Minibinder designs against the ribonuclease VapC

The target is VapC, a bacterial ribonuclease from a toxin-antitoxin family. Its site is mostly helical, with a hydrophobic patch bordered by charged side chains.

Target sequence: MKYFLDSNIVIYFIKGKFRKIGEKLEEHEKDIVIPSVVLAELEYGARNSSDYEKTISVYKAFFDLYPTAVFDKKSSVEYGKLRKILSSNGIIIGPNDMMIAATVLANDGTLITHNVEEFSRVEGLLIEDWTTECVVK

Starting binder, 74 residues: MSDEEVIALVGREFRRTGSLERAIRLLRRELRRIGWSDEEIEEVASALSEAPPRSPLKFFWVLNDAVARVARRR

Backbone model:
Amino acid sequence: MKYFLDSNIVIYFIKGKFRKIGEKLEEHEKDIVIPSVVLAELEYGARNSSDYEKTISVYKAFFDLYPTAVFDKKSSVEYGKLRKILSSNGIIIGPNDMMIAATVLANDGTLITHNVEEFSRVEGLLIEDWTTECVVK
Amino acid sequence: MSDEEVIALVGREFRRTGSLERAIRLLRRELRRIGWSDEEIEEVASALSEAPPRSPLKFFWVLNDAVARVARRR
């Protein structure tokens, strides 16, 4: 099973906010993957910080530990499928979140996020929240 | 060079070589270059040596936590 990290999980780990994240990362170390859209979000977050070079250096030190899953042709197929279902039900989720979910679905993975309410709207997406004891979905 | 850039540099050395000793030697050198005292440097180095990390993730986690802890007191 591959575990895909969202941006906030990466930030929480680096800041030391939830020790469970580090424990789970250690447990699944060879199965962690970072979606390329998450890298884009972290790049933007670093540019919004008070010190870009300081912030991006720590982010790079972390994400260089793991492979990247690009938003590729297979991801675009999954994106079309999930977006059609959401729109048919009148459900709105963020465009970056749709691309992250599509990347995870394209790779038969599990998404690691604290934003369970938003992502749970995506049909067939396996979700875990490593900031809690609960297994979600 | 910032504390965070030292973390990134030292993490790359550990990942590349698998050598805790080489990584700690680089850490001491670079923290000294950016003005850390011997006591501050040794606090971070001892966190790594007292419970030697066996993986690049654990190395990053221990190092980042120790640097953040010492930096807050500077």

The binder's helix 4 covers the target's patch around Phe13, Leu25, Phe62 and Leu65, while its helix 1 lies along the target's Glu53, Lys54 and Ser57. All structures and binding effects here are computed from a model of the interface, not measured.

Each round alters the current lead, initially the starting binder, and is compared with it. Swapped residues are the binder's, and the partners they touch are the target's.

Round 1. E4D shortens a glutamate salt-bridged to Lys54, R15S removes an arginine grazing Asp64, and L57I reshapes a leucine resting on Phe13, Leu25 and Leu65. With these swaps, predicted binding falls sharply. The model cannot place the binder reliably, so no contacts show which swap is responsible.

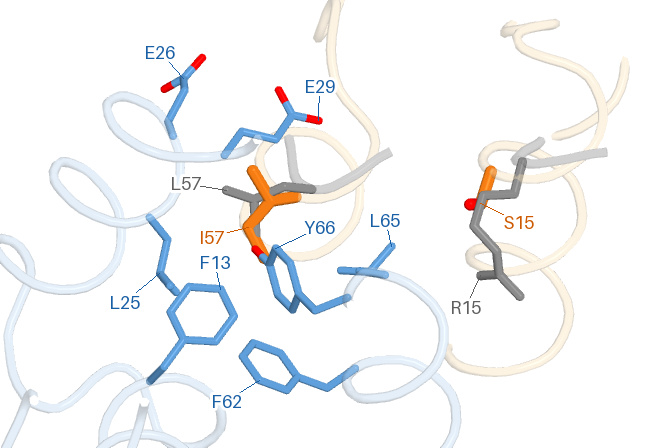
L57I and R15S near the target's Phe13, Leu25 and Leu65, with old side chains gray, new ones orange and target residues blue. Only one of the repeated predictions is pictured each time, with dashes for its possible hydrogen bonds; some don't hold up in repeat predictions, and the text doesn't count them.

Round 2. S55H replaces a loop serine hydrogen-bonded to Glu29, and F60Y adds a hydroxyl to the ring lying against Phe13, Ile14, Val58, Ala61 and Phe62. From what the model says, the pair greatly diminishes binding. No dependable complex emerges; a hydroxyl may be costly in such nonpolar surroundings.

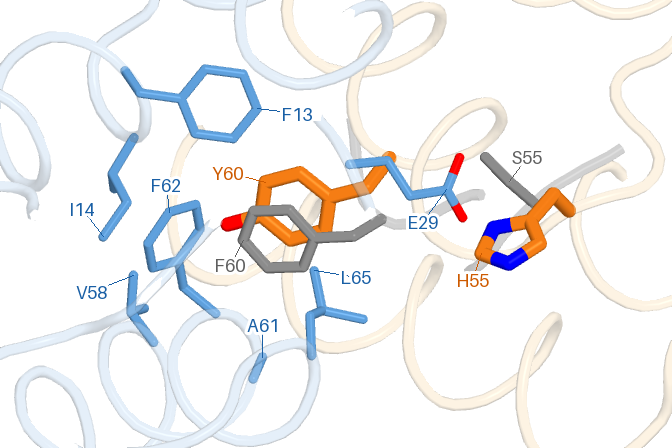
F60Y and S55H with the target's Phe13, Glu29 and Phe62.

Round 3. R15K shortens the basic side chain near Asp64, and F60Y again alters the ring on the patch. This is probably a far worse binder, with no trustworthy placement. Suspicion falls on the shared tyrosine, though it is not isolated.

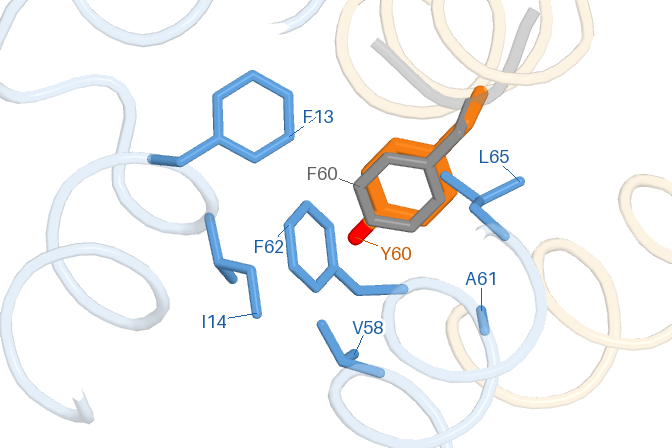
F60Y among the target's Phe13, Val58 and Phe62.

Round 4. E5R reverses a negative charge close to Glu53, and K58R replaces a lysine that only brushes Glu26. Predicted binding goes up, and this becomes the current lead. Arg5 forms a salt bridge with Glu53, and Arg58 one with Glu26, despite nearing the positive Arg19. Better charge matching plausibly outweighs the contacts that the binder's Ser55 and Leu57 lose with Glu29.

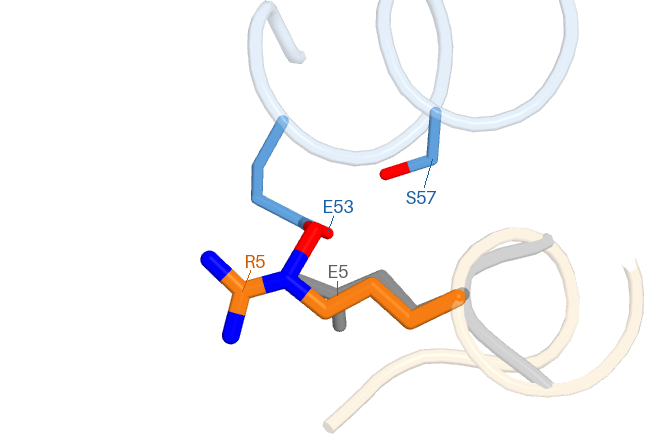
E5R beside the target's Glu53 and Ser57.

Round 5. E4Q neutralizes the glutamate against Lys54 and Val58, while F60S removes the ring from the patch. The model suggests much weaker binding and finds no reliable arrangement. Serine would presumably leave much of that hydrophobic surface uncovered.

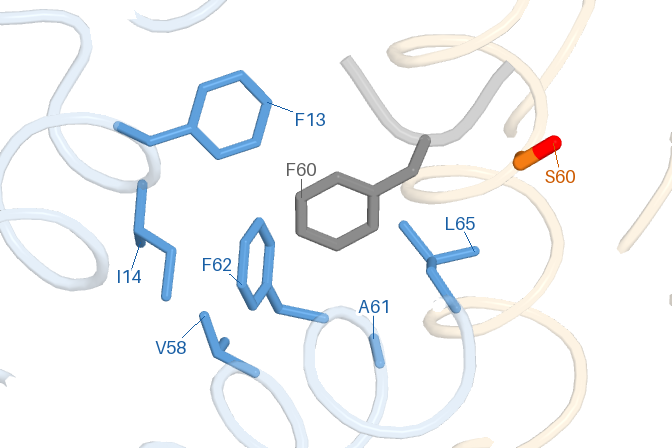
F60S facing the target's Phe13, Val58 and Phe62.

Round 6. R5Q replaces the arginine paired with Glu53, S55R a serine now scarcely reaching Glu29, and L57F the leucine on Phe13, Leu25, Glu26 and Leu65. The change is probably neutral, so the lead stays. Arg55 pairs with Glu29 but approaches Lys30, and Phe57 reaches Gly22 and Glu29. These gains may be offset as Gln5 gives up the salt bridge and the binder's Phe60 leaves Ile14 and Val58.

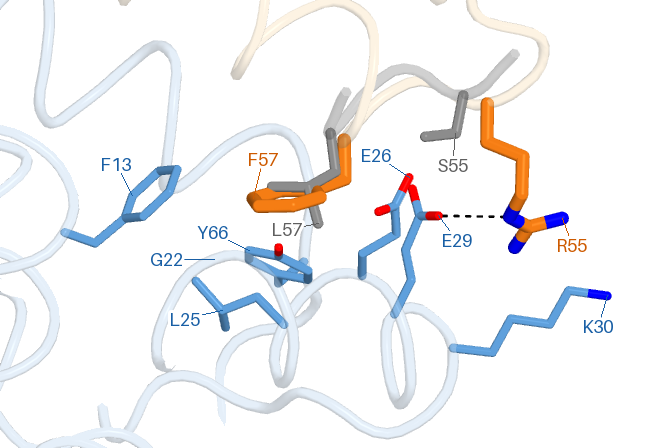
L57F and S55R with the target's Phe13, Leu25, Glu29 and Lys30.

Round 7. R15H replaces an arginine that bridges to Asp64 in this lead, and W61R a tryptophan spread over Phe13, Arg19, Gly22, Glu23 and Glu26. Predicted binding drops steeply, and the binder's position is uncertain. Arginine would lack the broad ring and bring positive charge near Arg19, while histidine probably cannot keep the bridge.

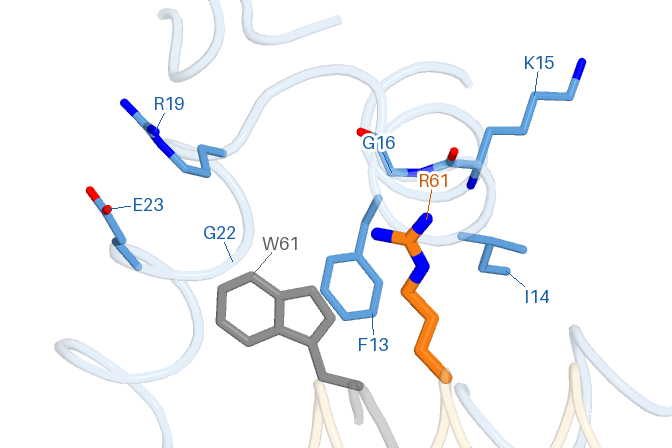
W61R near the target's Phe13, Arg19, Gly22 and Glu23.

Round 8. F60Y modifies the ring on the patch, and N64L replaces an asparagine hydrogen-bonded to the Ile14 backbone. According to the model, this likely diminishes binding. Tyr60 bonds to the Val58 backbone but no longer packs against Ile14 or Val58, and Leu64 merely leans on Ile14. The new contacts apparently do not repay the lost ones.

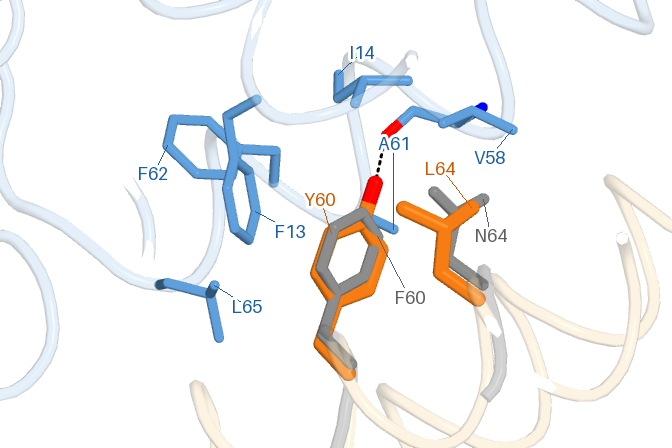
F60Y and N64L with the target's Phe13, Ile14 and Val58.

Round 9. L57M puts a more flexible chain against Leu25 and Leu65, and F60L shrinks the residue on Phe13 and Phe62. The result is probably a much poorer binder, with no convincing bound structure. Both remain hydrophobic, which suggests that shape matters too.

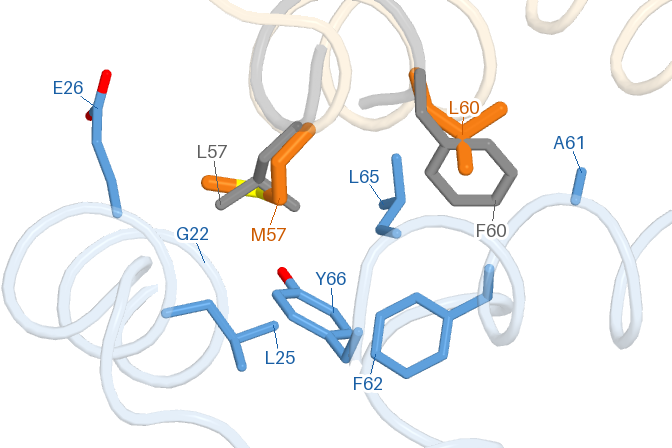
L57M and F60L near the target's Leu25, Phe62 and Leu65.

Round 10. R5Y replaces the partner of Glu53, alongside F60Y on the patch. With both, predicted binding goes far down. The binder shifts: Tyr5 moves onto Lys54 and Val58, Tyr60 loses Ile14 and Val58, and the binder's Leu57 leaves Phe13. The rearrangement seems to loosen helix 4's fit.

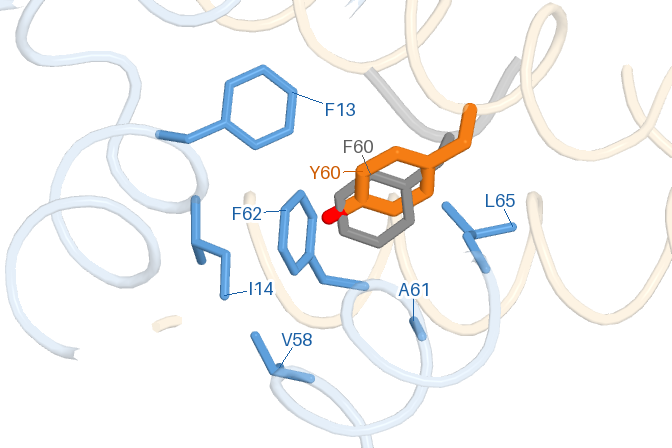
F60Y with the target's Phe13, Ile14, Val58 and Phe62.

Round 11. S2M replaces a serine against Lys54, R15L the arginine bridging to Asp64, and S55H the serine near Glu29. The model points to greatly reduced binding and yields no credible complex. Leucine cannot form the salt bridge, which is one possible cause.

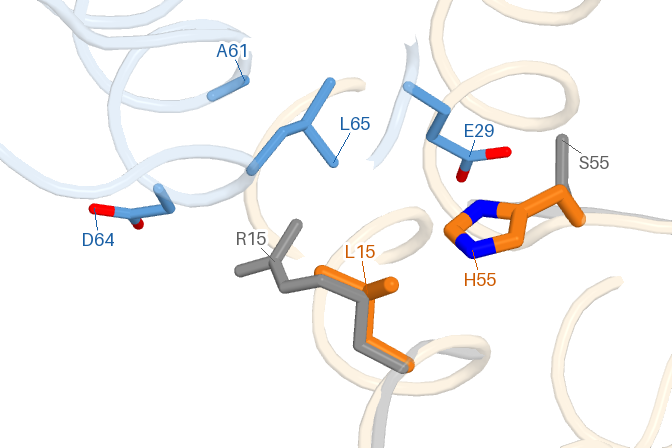
R15L and S55H, overlaid on the earlier design's pose, with the target's Glu29 and Asp64.

Round 12. R15K shortens the partner of Asp64, and L57G deletes the side chain on Phe13, Leu25 and Leu65. This probably binds far worse, and its placement is unresolved. Glycine would both vacate the patch and tend to destabilize helix 4.

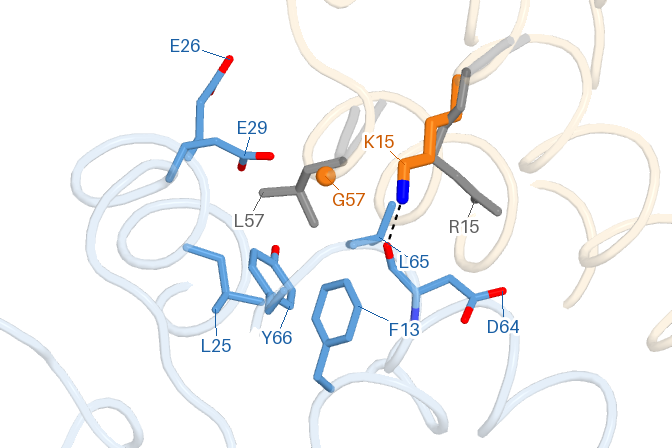
L57G and R15K with the target's Phe13, Leu25 and Asp64.

Round 13. R5Q replaces the arginine bridging to Glu53, and G11A a helix 1 glycine with no lasting target contact. Predicted binding rises, making this the current lead. Gln5 only grazes Glu53 and Ser57, and Ala11 gains no steady partner, so contacts do not explain it. Alanine may stabilize the helix, and the Glu53 bridge appears dispensable.

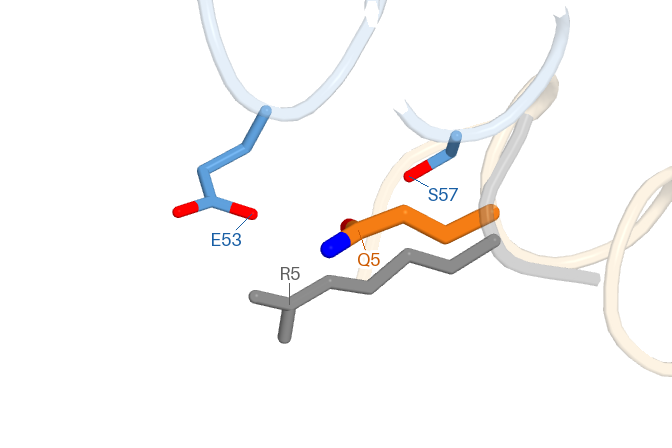
R5Q beside the target's Glu53 and Ser57.

Round 14. L57F enlarges the leucine on Phe13 and Leu25, and R58K replaces the arginine between Glu26 and Arg19. From what the model says, binding likely changes little, and the lead stays. Phe57 adds Gly22 and Glu29, including a backbone hydrogen bond to the latter, while Lys58 keeps the Glu26 bridge and avoids Arg19. In a possible trade-off, the binder's Phe60 exchanges Ile14 for Leu65 and its Trp61 loses Glu26.

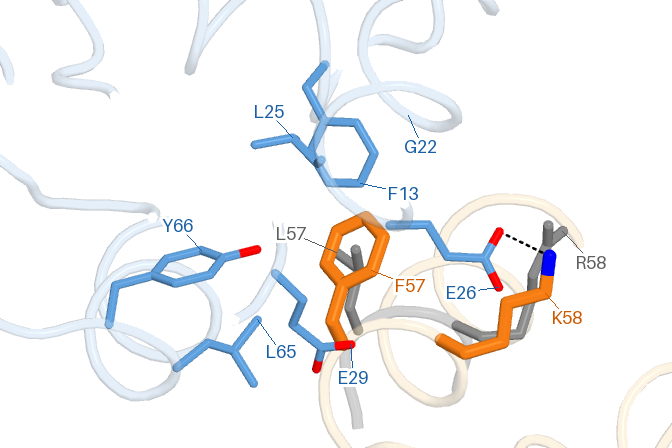
L57F and R58K with the target's Phe13, Gly22, Glu26 and Glu29.

Round 15. P52N changes a loop proline with no steady partner, and S55R the serine skimming Glu29. This is probably neutral and is not carried forward. Asn52 finds no steady partner either. Arg55 bridges to Glu29, but nearby Lys30 may cancel the benefit.

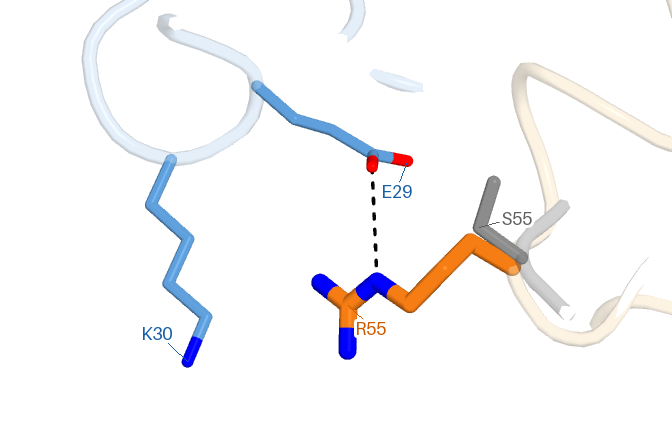
S55R beside the target's Glu29 and Lys30.

Round 16. R12N replaces an arginine without persistent contacts, S55R the serine near Glu29, and R58K the arginine paired with Glu26. Predicted binding stays put, as does the lead. Asn12 brushes Ala61, Lys58 keeps the bridge, and Arg55 again meets both Glu29 and Lys30. The binder's Trp61 loses Arg19 and Glu26, perhaps offsetting any gain.

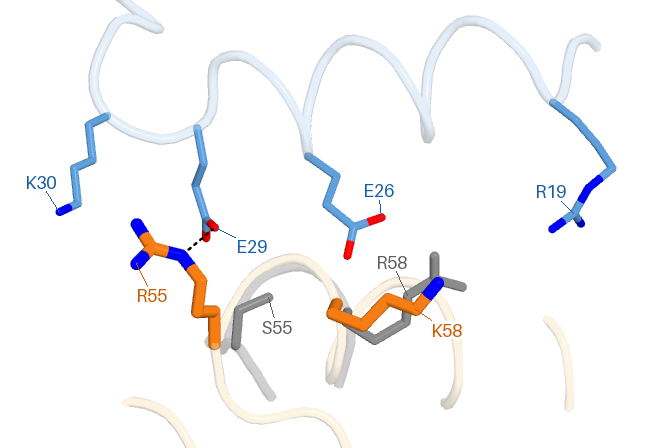
R58K and S55R with the target's Arg19, Glu26, Glu29 and Lys30.

Round 17. R15N replaces the partner of Asp64, P56Y a proline lightly touching Glu29 and Leu65, and N64I the asparagine bonded to the Ile14 backbone. The model indicates a large loss of binding. Asn15 disengages, though the binder's Arg12 takes over Asp64. Tyr56 rests on Leu65 and Ile64 on Ile14. The missing hydrogen bond, and the retreat of the binder's Phe60 from Ile14 and Val58, may contribute.

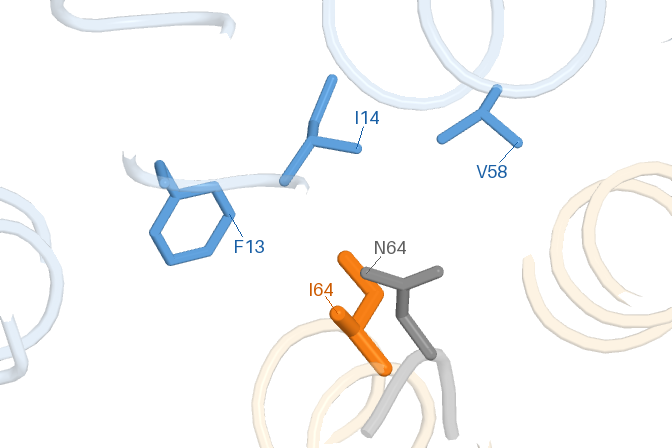
N64I near the target's Phe13, Ile14 and Val58.

Round 18. D3P changes an aspartate with no steady contact at the start of helix 1, L57F the leucine on Phe13 and Leu25, and R58K the arginine paired with Glu26. This is probably a better binder, and it becomes the current lead. Phe57 and Lys58 repeat their round 14 contacts, and Pro3 holds none. Since only D3P separates the two variants, it appears to supply the gain, perhaps by stiffening the helix's first turn.

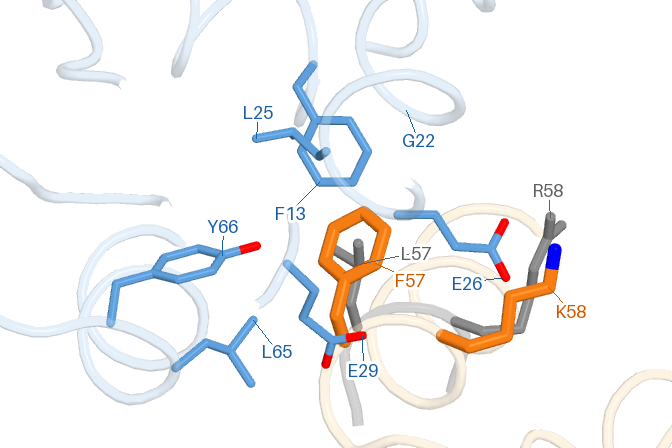
L57F and R58K with the target's Phe13, Leu25, Glu26 and Glu29.

The round 18 design is the best overall, with a confidently modelled interface and far better predicted binding than the start. It carries D3P, E5Q, G11A and L57F, with position 58 back to lysine.

Final binder: MSPEQVIALVAREFRRTGSLERAIRLLRRELRRIGWSDEEIEEVASALSEAPPRSPFKFFWVLNDAVARVARRR

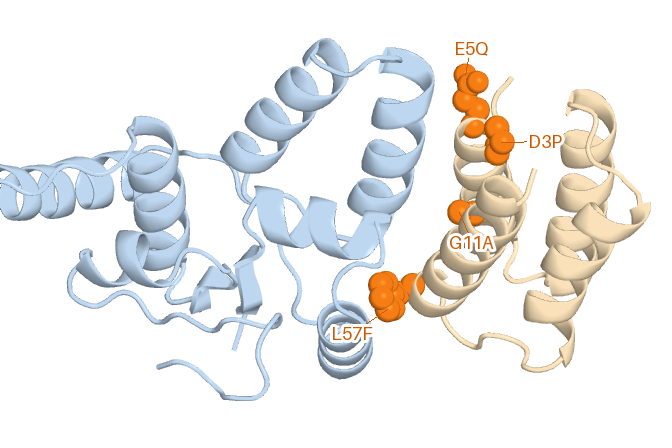
The final complex, with the target pale blue, the binder pale orange and side chains that differ from the start as orange spheres.

The predictions favor a binder that covers the target's Phe13 patch with large hydrophobic side chains from helix 4: leucine or phenylalanine at 57, phenylalanine at 60 and tryptophan at 61. Around these, they favor the binder's Asn64 bonding to the Ile14 backbone, Arg15 pairing with Asp64, and lysine or arginine at 58 pairing with Glu26. In helix 1, glutamine serves at 5, and helix-friendly residues without target contacts, Pro3 and possibly Ala11, appear to help.

Arginine at 55 brings no evident predicted gain. Every variant that replaces the binder's Arg15, Phe60, Trp61 or Asn64 is predicted to bind worse, even with tyrosine at 60. Those swaps always come with others, so the individual blame is uncertain, but the predictions favor leaving these positions alone.